Editing an antibody against a DUF370 protein

The target is a DUF370 domain-containing protein from Bacilli, possibly shown here as just one domain. Its binding site is mostly helical, with a few strand and loop residues alongside. The binder is an antibody Fv, numbered sequentially along each chain. All structures and outcomes here are computed predictions, not assay results.

Target: MFIHLGGDTVVSLKDVIVILNFDLDGHLTVTQEFLAYCQSKRQVVYISEETPKTVIVTKDKVYYSPISSITLKRRAMLTPGFENGIEINGD

Starting design: VH: QVQLQQSGAELVRPGTSVKVSCKASGYTLTNHVMEWIKQRPGQGLEWIGVILILFGFTNYNEKFRVKATLTADKSSSTAYMQLSSLTSDDSAVYFCARRQDYYWGQGTLVTVSA VL: DIVMTQAAPSVPVTPGESVSISCRSSKSLKNVFGIYNLFWFLQRPGQSPQVLIYRISKRASGVPDRFSGSGSGTAFTLRISRVEAEDVGVYYCMQGLFFLSTFGSGTRLEIK

The two are predicted to dock like this:
Amino acid sequence: MFIHLGGDTVVSLKDVIVILNFDLDGHLTVTQEFLAYCQSKRQVVYISEETPKTVIVTKDKVYYSPISSITLKRRAMLTPGFENGIEINGD
Amino acid sequence: QVQLQQSGAELVRPGTSVKVSCKASGYTLTNHVMEWIKQRPGQGLEWIGVILILFGFTNYNEKFRVKATLTADKSSSTAYMQLSSLTSDDSAVYFCARRQDYYWGQGTLVTVSA
Amino acid sequence: DIVMTQAAPSVPVTPGESVSISCRSSKSLKNVFGIYNLFWFLQRPGQSPQVLIYRISKRASGVPDRFSGSGSGTAFTLRISRVEAEDVGVYYCMQGLFFLSTFGSGTRLEIK
Repeated sequence: MFIHLGGDTVVSLKDVIVILNFDLDGHLTVTQEFLAYCQSKRQVVYISEETPKTVIVTKDKVYYSPISSITLKRRAMLTPGFENGIEINGD
Repeated sequence: QVQLQQSGAELVRPGTSVKVSCKASGYTLTNHVMEWIKQRPGQGLEWIGVILILFGFTNYNEKFRVKATLTADKSSSTAYMQLSSLTSDDSAVYFCARRQDYYWGQGTLVTVSA
Repeated sequence: DIVMTQAAPSVPVTPGESVSISCRSSKSLKNVFGIYNLFWFLQRPGQSPQVLIYRISKRASGVPDRFSGSGSGTAFTLRISRVEAEDVGVYYCMQGLFFLSTFGSGTRLEIK
């Protein structure tokens, strides 16, 4: 099953590792370290020129999406066969 | 207030396995990164690996990739490290540590004796 | 792998004086967001290690201000002013870049 991330970008839900709010405030140390690791191993894709609202980590890519994390989580939850635990808030 | 309580000392035979636990209290385990460190008697600190329960992620020092397996149980707020195929080189104190503020457990002595 | 080098295995100090402990990395420790994951720990005899400094220069909670860290790129320093007897132990630097951490070999602080 697939999830639309904005623009022309569609990914398989089985490839999605995490969906995170876009918040690179310096107070989010663990999430920031994890994103740095993920980007060191993956292609980085900005879906649009708009300020990103959500970061989606997949097996081979990190996507910055203008679509809110709430909207993307709702789309993922409505997809048949998708498991819980797709939203990880790195407060 | 935050504590990492490790399981007690282990005396084990070569070729067996051992599982060390690290129980977190005063904080939820899933919100943190747990690391494991080895220290042989009179030696320095050696990093084993990390588990990020929130992200479903583990990473290992290559030296320990086959030796160590890191897991966690969210319901009991406990992280685990299993060491397999034990040899005398595995005799050491093993620490768990929480990365953000680096609270360390008290250490678990593992002694592998023929 | 990133190698962390603490060239001095021990450093003698007279109580009340200052000392610096050096640590070098084989690569820059700056991540893609400009953050350094460089730590200093103290292990007193018979105890678990305790964190002193994180992100090169930030003191951990409860650590006296006579401990300070500095550095950038590949060279880092822990400075201890007005050394006290309780400061005796082994000091380790550690890098945590990309969740593949490495410790330095340790520097023992000895009172003369």

Each trial edits the parent sequence, meaning the best design so far, and is compared with it.

Trial 1 makes light-chain N31Y+F99H. N31 rests on target A36, and F99 on target E33, F34 and Y37. Predicted binding deteriorates versus the parent sequence. No reliable pose emerges, so contacts cannot tell us whether the bulkier tyrosine or the more polar histidine is responsible.

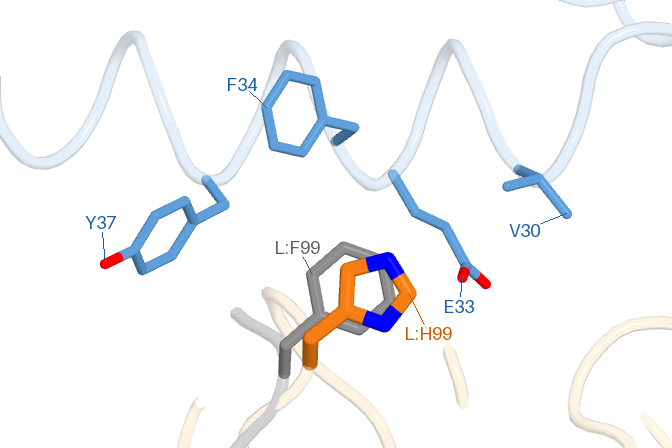
Light-chain F99H laid onto the parent's pose near target E33, F34 and Y37, with the old side chain gray, the new one orange and target residues blue. These views use one predicted model apiece and draw its polar contacts as dashes; some don't hold up in repeat predictions, and the text doesn't count them.

Trial 2 combines heavy-chain R99N with light-chain F33R. R99 forms a salt bridge with target E33, while F33 covers target Q32, L35 and A36. Per the model, the pair probably impairs recognition. Again the pose is uncertain. Giving up a charge pair and placing a charge on a largely nonpolar patch could both be costly.

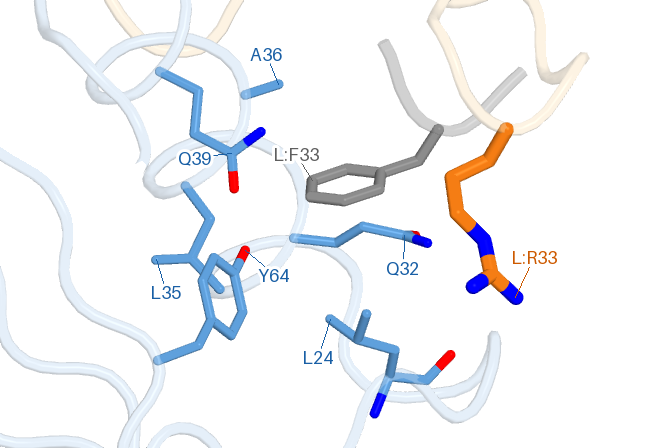
Light-chain F33R laid onto the parent's pose near target Q32, L35 and A36.

Trial 3 makes heavy-chain L52M+L54D, replacing leucines that touch target F34 and I88, respectively. If you make these edits, predicted binding stays about level. Methionine keeps the F34 contact, aspartate lands near the like-charged target E87, and heavy-chain Q100 picks up target D91. The I88 contact appears dispensable.

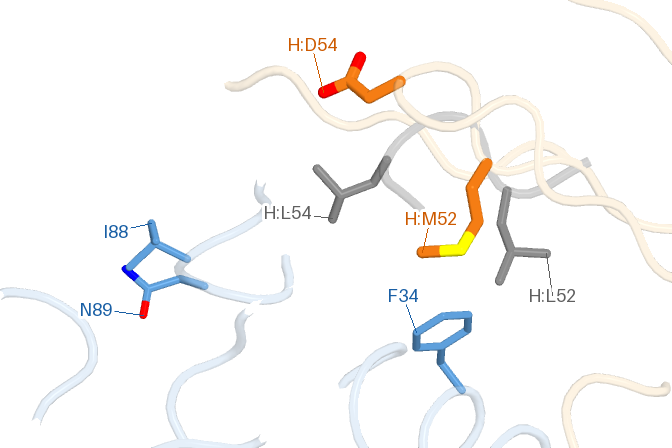
Heavy-chain L52M+L54D near target F34, I88 and N89.

Trial 4 makes light-chain R55K+F98W. R55 lies against target T29, and F98 against target A36, Y37 and S40. The predicted consequence is preserved binding. Lysine only grazes T29, while tryptophan meets the same residues as phenylalanine, suggesting that a larger ring has little to add.

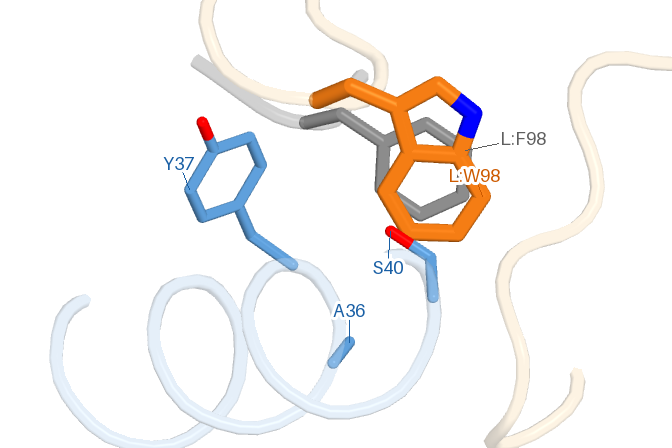
Light-chain F98W beside target A36, Y37 and S40.

Trial 5 shortens the side chain touching target I88 with heavy-chain L54V. Modelled binding holds steady. Valine just brushes target I86, and light-chain R55 gains a contact with target L28. Leucine's nonpolar bulk seems to contribute little here.

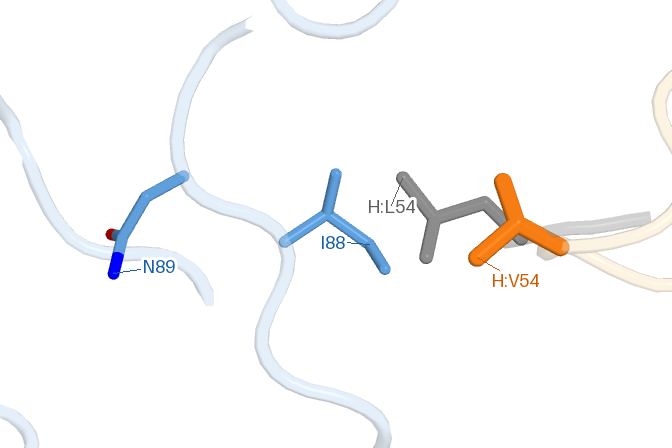
Heavy-chain L54V near target I88 and N89.

Trial 6 pairs heavy-chain F57W with light-chain F98L. F57 sits on target F34 and Y37, and F98 on target A36, Y37 and S40. The model suggests that recognition probably stays intact. Tryptophan retains both aromatic partners and leucine gives up only S40, so light-chain position 98 may not need a ring.

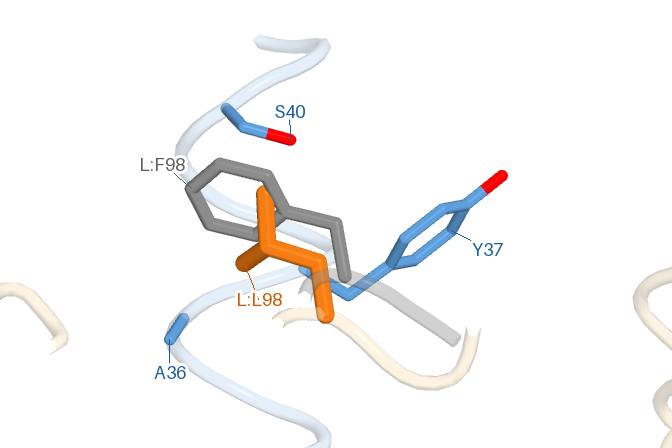
Light-chain F98L beside target A36, Y37 and S40.

Trial 7, heavy-chain F55Y, adds a hydroxyl to a ring that contacts target V18, F34 and I88. Make this edit, and computed binding stays put. Tyrosine hydrogen-bonds to target T31 and lies against F34 and E87, while light-chain R55 reaches target L28. The new bond may simply offset the lost nonpolar contacts.

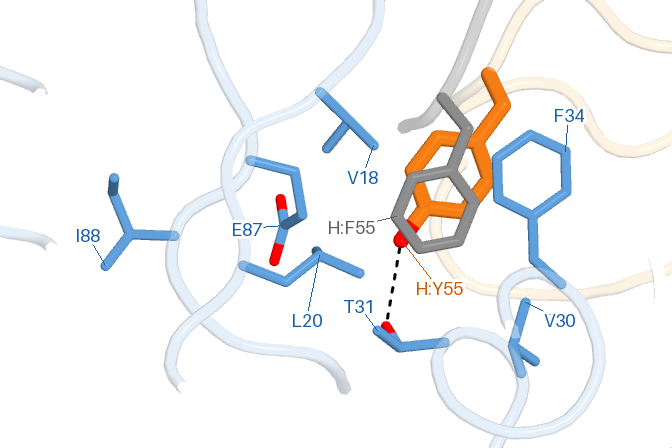
Heavy-chain F55Y among target V18, T31, F34, E87 and I88.

Trial 8 combines heavy-chain N59R with light-chain F98N. N59 has no steady target contact, whereas F98 touches target A36, Y37 and S40. The expected consequence is strengthened binding, and both edits enter the parent sequence. Arginine and the new asparagine each pack against Y37, and heavy-chain L52 gains target V30. Arginine's long side chain can lie along an aromatic ring, which may outweigh its closeness to the positive target K41, but neither edit is tested alone.

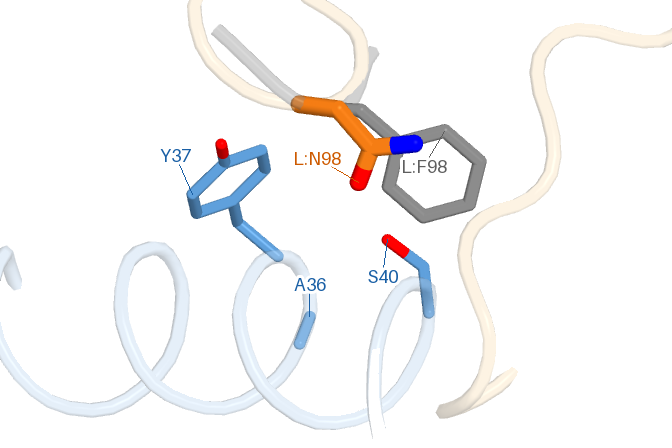
Light-chain F98N beside target A36, Y37 and S40.

Trial 9 makes heavy-chain H32Y+L54K. H32 lacks a stable contact, and L54 now only skims target E87. Predicted binding improves over the parent sequence, and both edits are carried forward. Lysine forms a salt bridge with target D25 and leans on V30, which tyrosine just grazes. Heavy-chain Q100 gains target T29, and light-chain F99 regains target Y37. The charge pair is a plausible cause, since valine and aspartate at position 54 brought no gain, though tyrosine may share the credit.

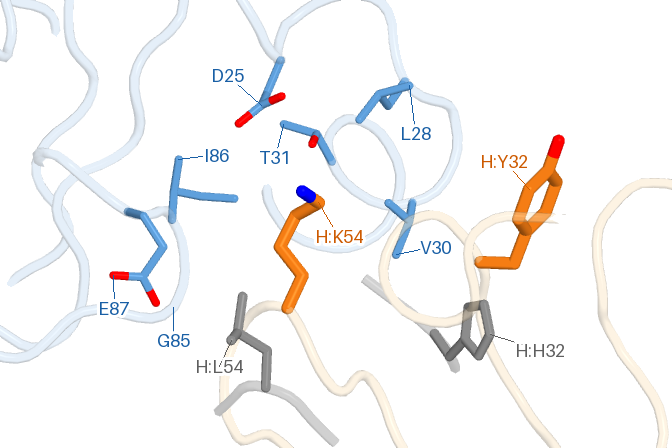
Heavy-chain H32Y+L54K near target D25, L28, V30 and E87.

Trial 10 makes heavy-chain N31K+F55I. N31 touches target L28, and F55 now nestles among target V18, L20, V30, T31 and F34. According to the model, these edits probably impair recognition. The pose shifts, leaving lysine barely on V30 and isoleucine on F34 and I88. The salt bridge to target D25 disappears, along with some packing on V30 and Y37. Isoleucine may fill the nonpolar patch less well than a ring, though lysine could also drive the shift.

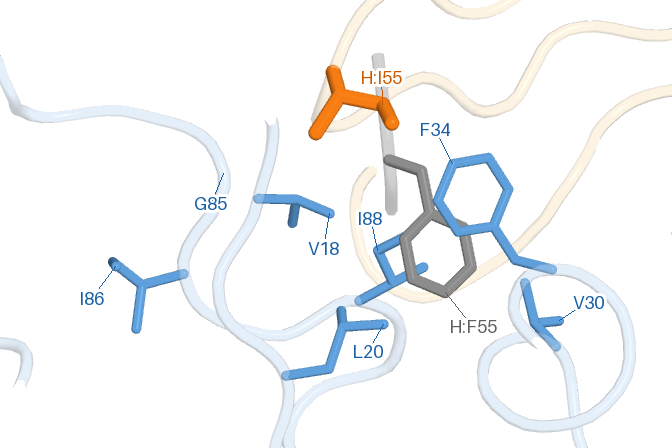
Heavy-chain F55I near target V18, L20, V30, F34 and I88.

Trial 11, heavy-chain N31D, puts a negative charge on the residue touching target L28. With this edit, predicted binding stays about where it was. Aspartate keeps that contact, presumably because it is shaped much like asparagine, and heavy-chain K54 adds packing against target D25.

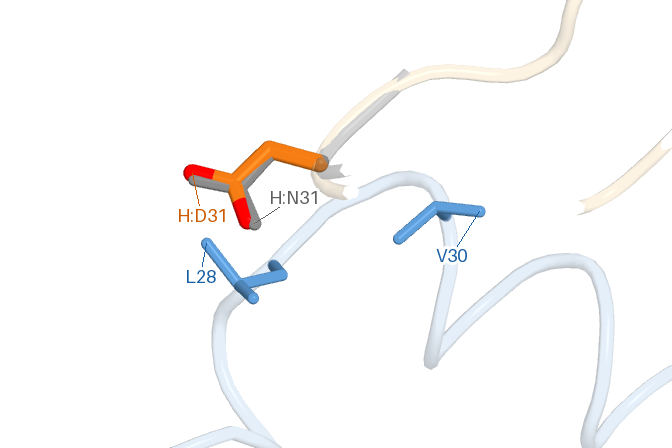
Heavy-chain N31D beside target L28 and V30.

Trial 12 joins heavy-chain K54L to light-chain F33M. K54 pairs with target D25 and touches V30, while F33 covers target L35, A36 and Q39. The computed consequence is greatly weakened binding. Leucine makes only glancing contacts with target L28, V30, T31 and N89, and methionine loses Q39. The missing salt bridge fits the reading of trial 9, but the lost ring may matter too.

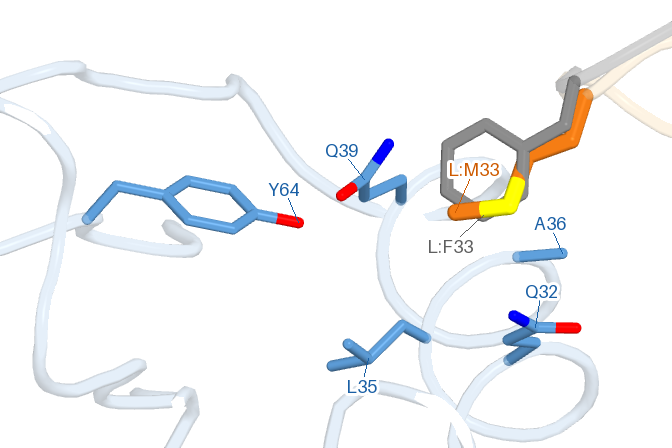
Light-chain F33M beside target L35, A36 and Q39.

Trial 13 makes heavy-chain V33W+F55Q. V33 touches target V30, and F55 occupies the patch around target V18, L20 and F34. Modelled binding deteriorates sharply. In a shifted pose, tryptophan contacts V30 and F34, while glutamine hydrogen-bonds to target E87 and the G85 backbone. Heavy-chain L52 loses its packing and K54 its salt bridge. Added bulk, a polar group at a nonpolar patch, or both may displace the antibody, and the new contacts apparently cannot compensate.

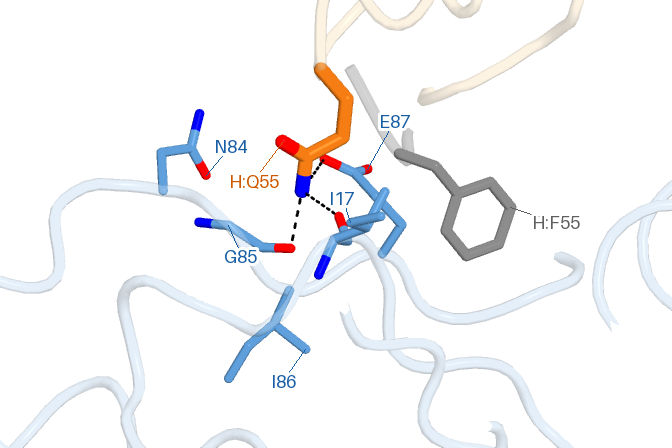
Heavy-chain F55Q near target G85, I86 and E87, with the parent binder laid onto the new pose.

Trial 14 makes light-chain F99L, where the ring contacts target E33, F34 and Y37. Per the model, this probably enhances recognition, and it joins the parent sequence. Leucine keeps E33 and Y37 but releases F34. Heavy-chain V33 and R99 now pack on target E33, and heavy-chain K54 on target D25. The smaller side chain may let its neighbors settle closer.

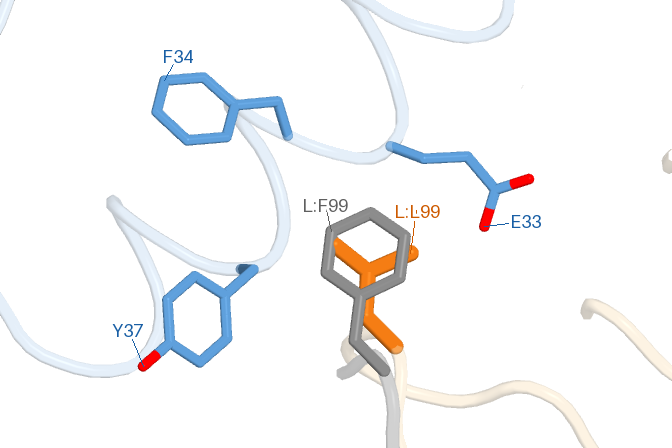
Light-chain F99L beside target E33, F34 and Y37.

Trial 15 pairs heavy-chain R99K with light-chain L99I. R99 packs against target E33 and forms a salt bridge with it, while L99 touches target E33 and Y37. If you make both edits, predicted binding drops steeply. The new residues keep that packing, but the salt bridges to target E33 and D25 vanish, as does the heavy-chain N31 contact with target L28. Heavy-chain R59 gains a hydrogen bond to target Y37. Lysine may lack arginine's reach, or isoleucine's branching may disturb the fit.

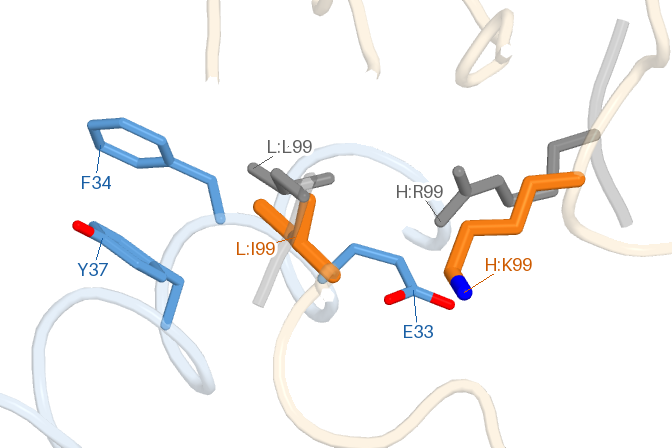
Heavy-chain R99K and light-chain L99I near target E33, F34 and Y37.

Trial 16 combines heavy-chain F57Y with light-chain L99D. F57 lies on target F34 and Y37, and L99 on target E33 and Y37. The predicted consequence is much weaker binding. With no dependable pose, contacts offer no explanation. Aspartate could be repelled by E33, although the tyrosine's effect cannot be separated out.

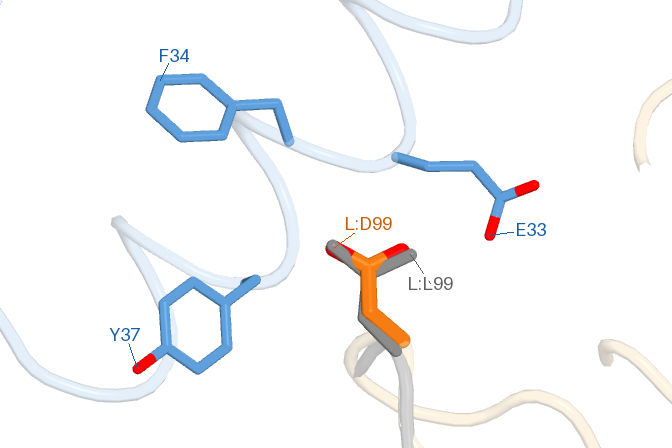
Light-chain L99D laid onto the parent's pose near target E33, F34 and Y37.

The best design comes from trial 14 and carries heavy-chain H32Y+L54K+N59R and light-chain F98N+F99L. It is predicted to bind far better than the starting design, with a confidently modelled interface.

Final design: VH: QVQLQQSGAELVRPGTSVKVSCKASGYTLTNYVMEWIKQRPGQGLEWIGVILIKFGFTRYNEKFRVKATLTADKSSSTAYMQLSSLTSDDSAVYFCARRQDYYWGQGTLVTVSA VL: DIVMTQAAPSVPVTPGESVSISCRSSKSLKNVFGIYNLFWFLQRPGQSPQVLIYRISKRASGVPDRFSGSGSGTAFTLRISRVEAEDVGVYYCMQGLNLLSTFGSGTRLEIK

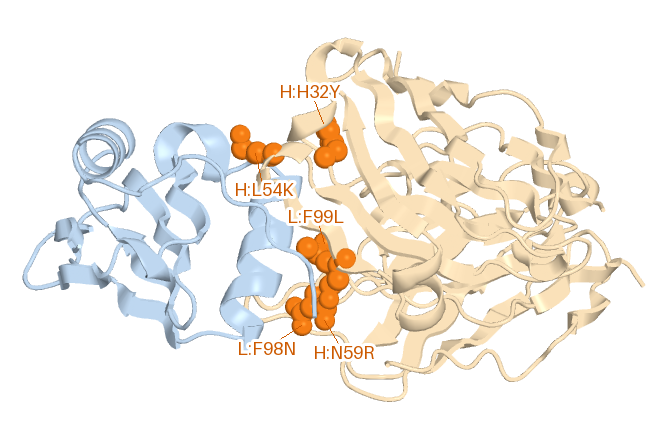
The whole final complex, with the target pale blue, the binder pale orange and side chains that differ from the start as orange spheres.

The predictions favor a binder that covers this target's nonpolar surface and pairs with two of its acids. Heavy-chain K54 meets target D25, and heavy-chain R99 meets target E33, which also accepts hydrogen bonds from heavy-chain Q100 and light-chain N37. Aromatic side chains suit heavy-chain 55 at the target's V18, L20 and F34 patch, heavy-chain 57 against target F34 and Y37, and light-chain 33 over target L35 and A36. Around target Y37, the model prefers leucine to phenylalanine at light-chain 99, and favors heavy-chain R59 together with light-chain N98.

The predictions argue against breaking either salt bridge, removing the rings at heavy-chain 55 or light-chain 33, and putting polar or acidic residues at light-chain 99. These warnings all come from paired edits, so the blame on any single residue remains tentative.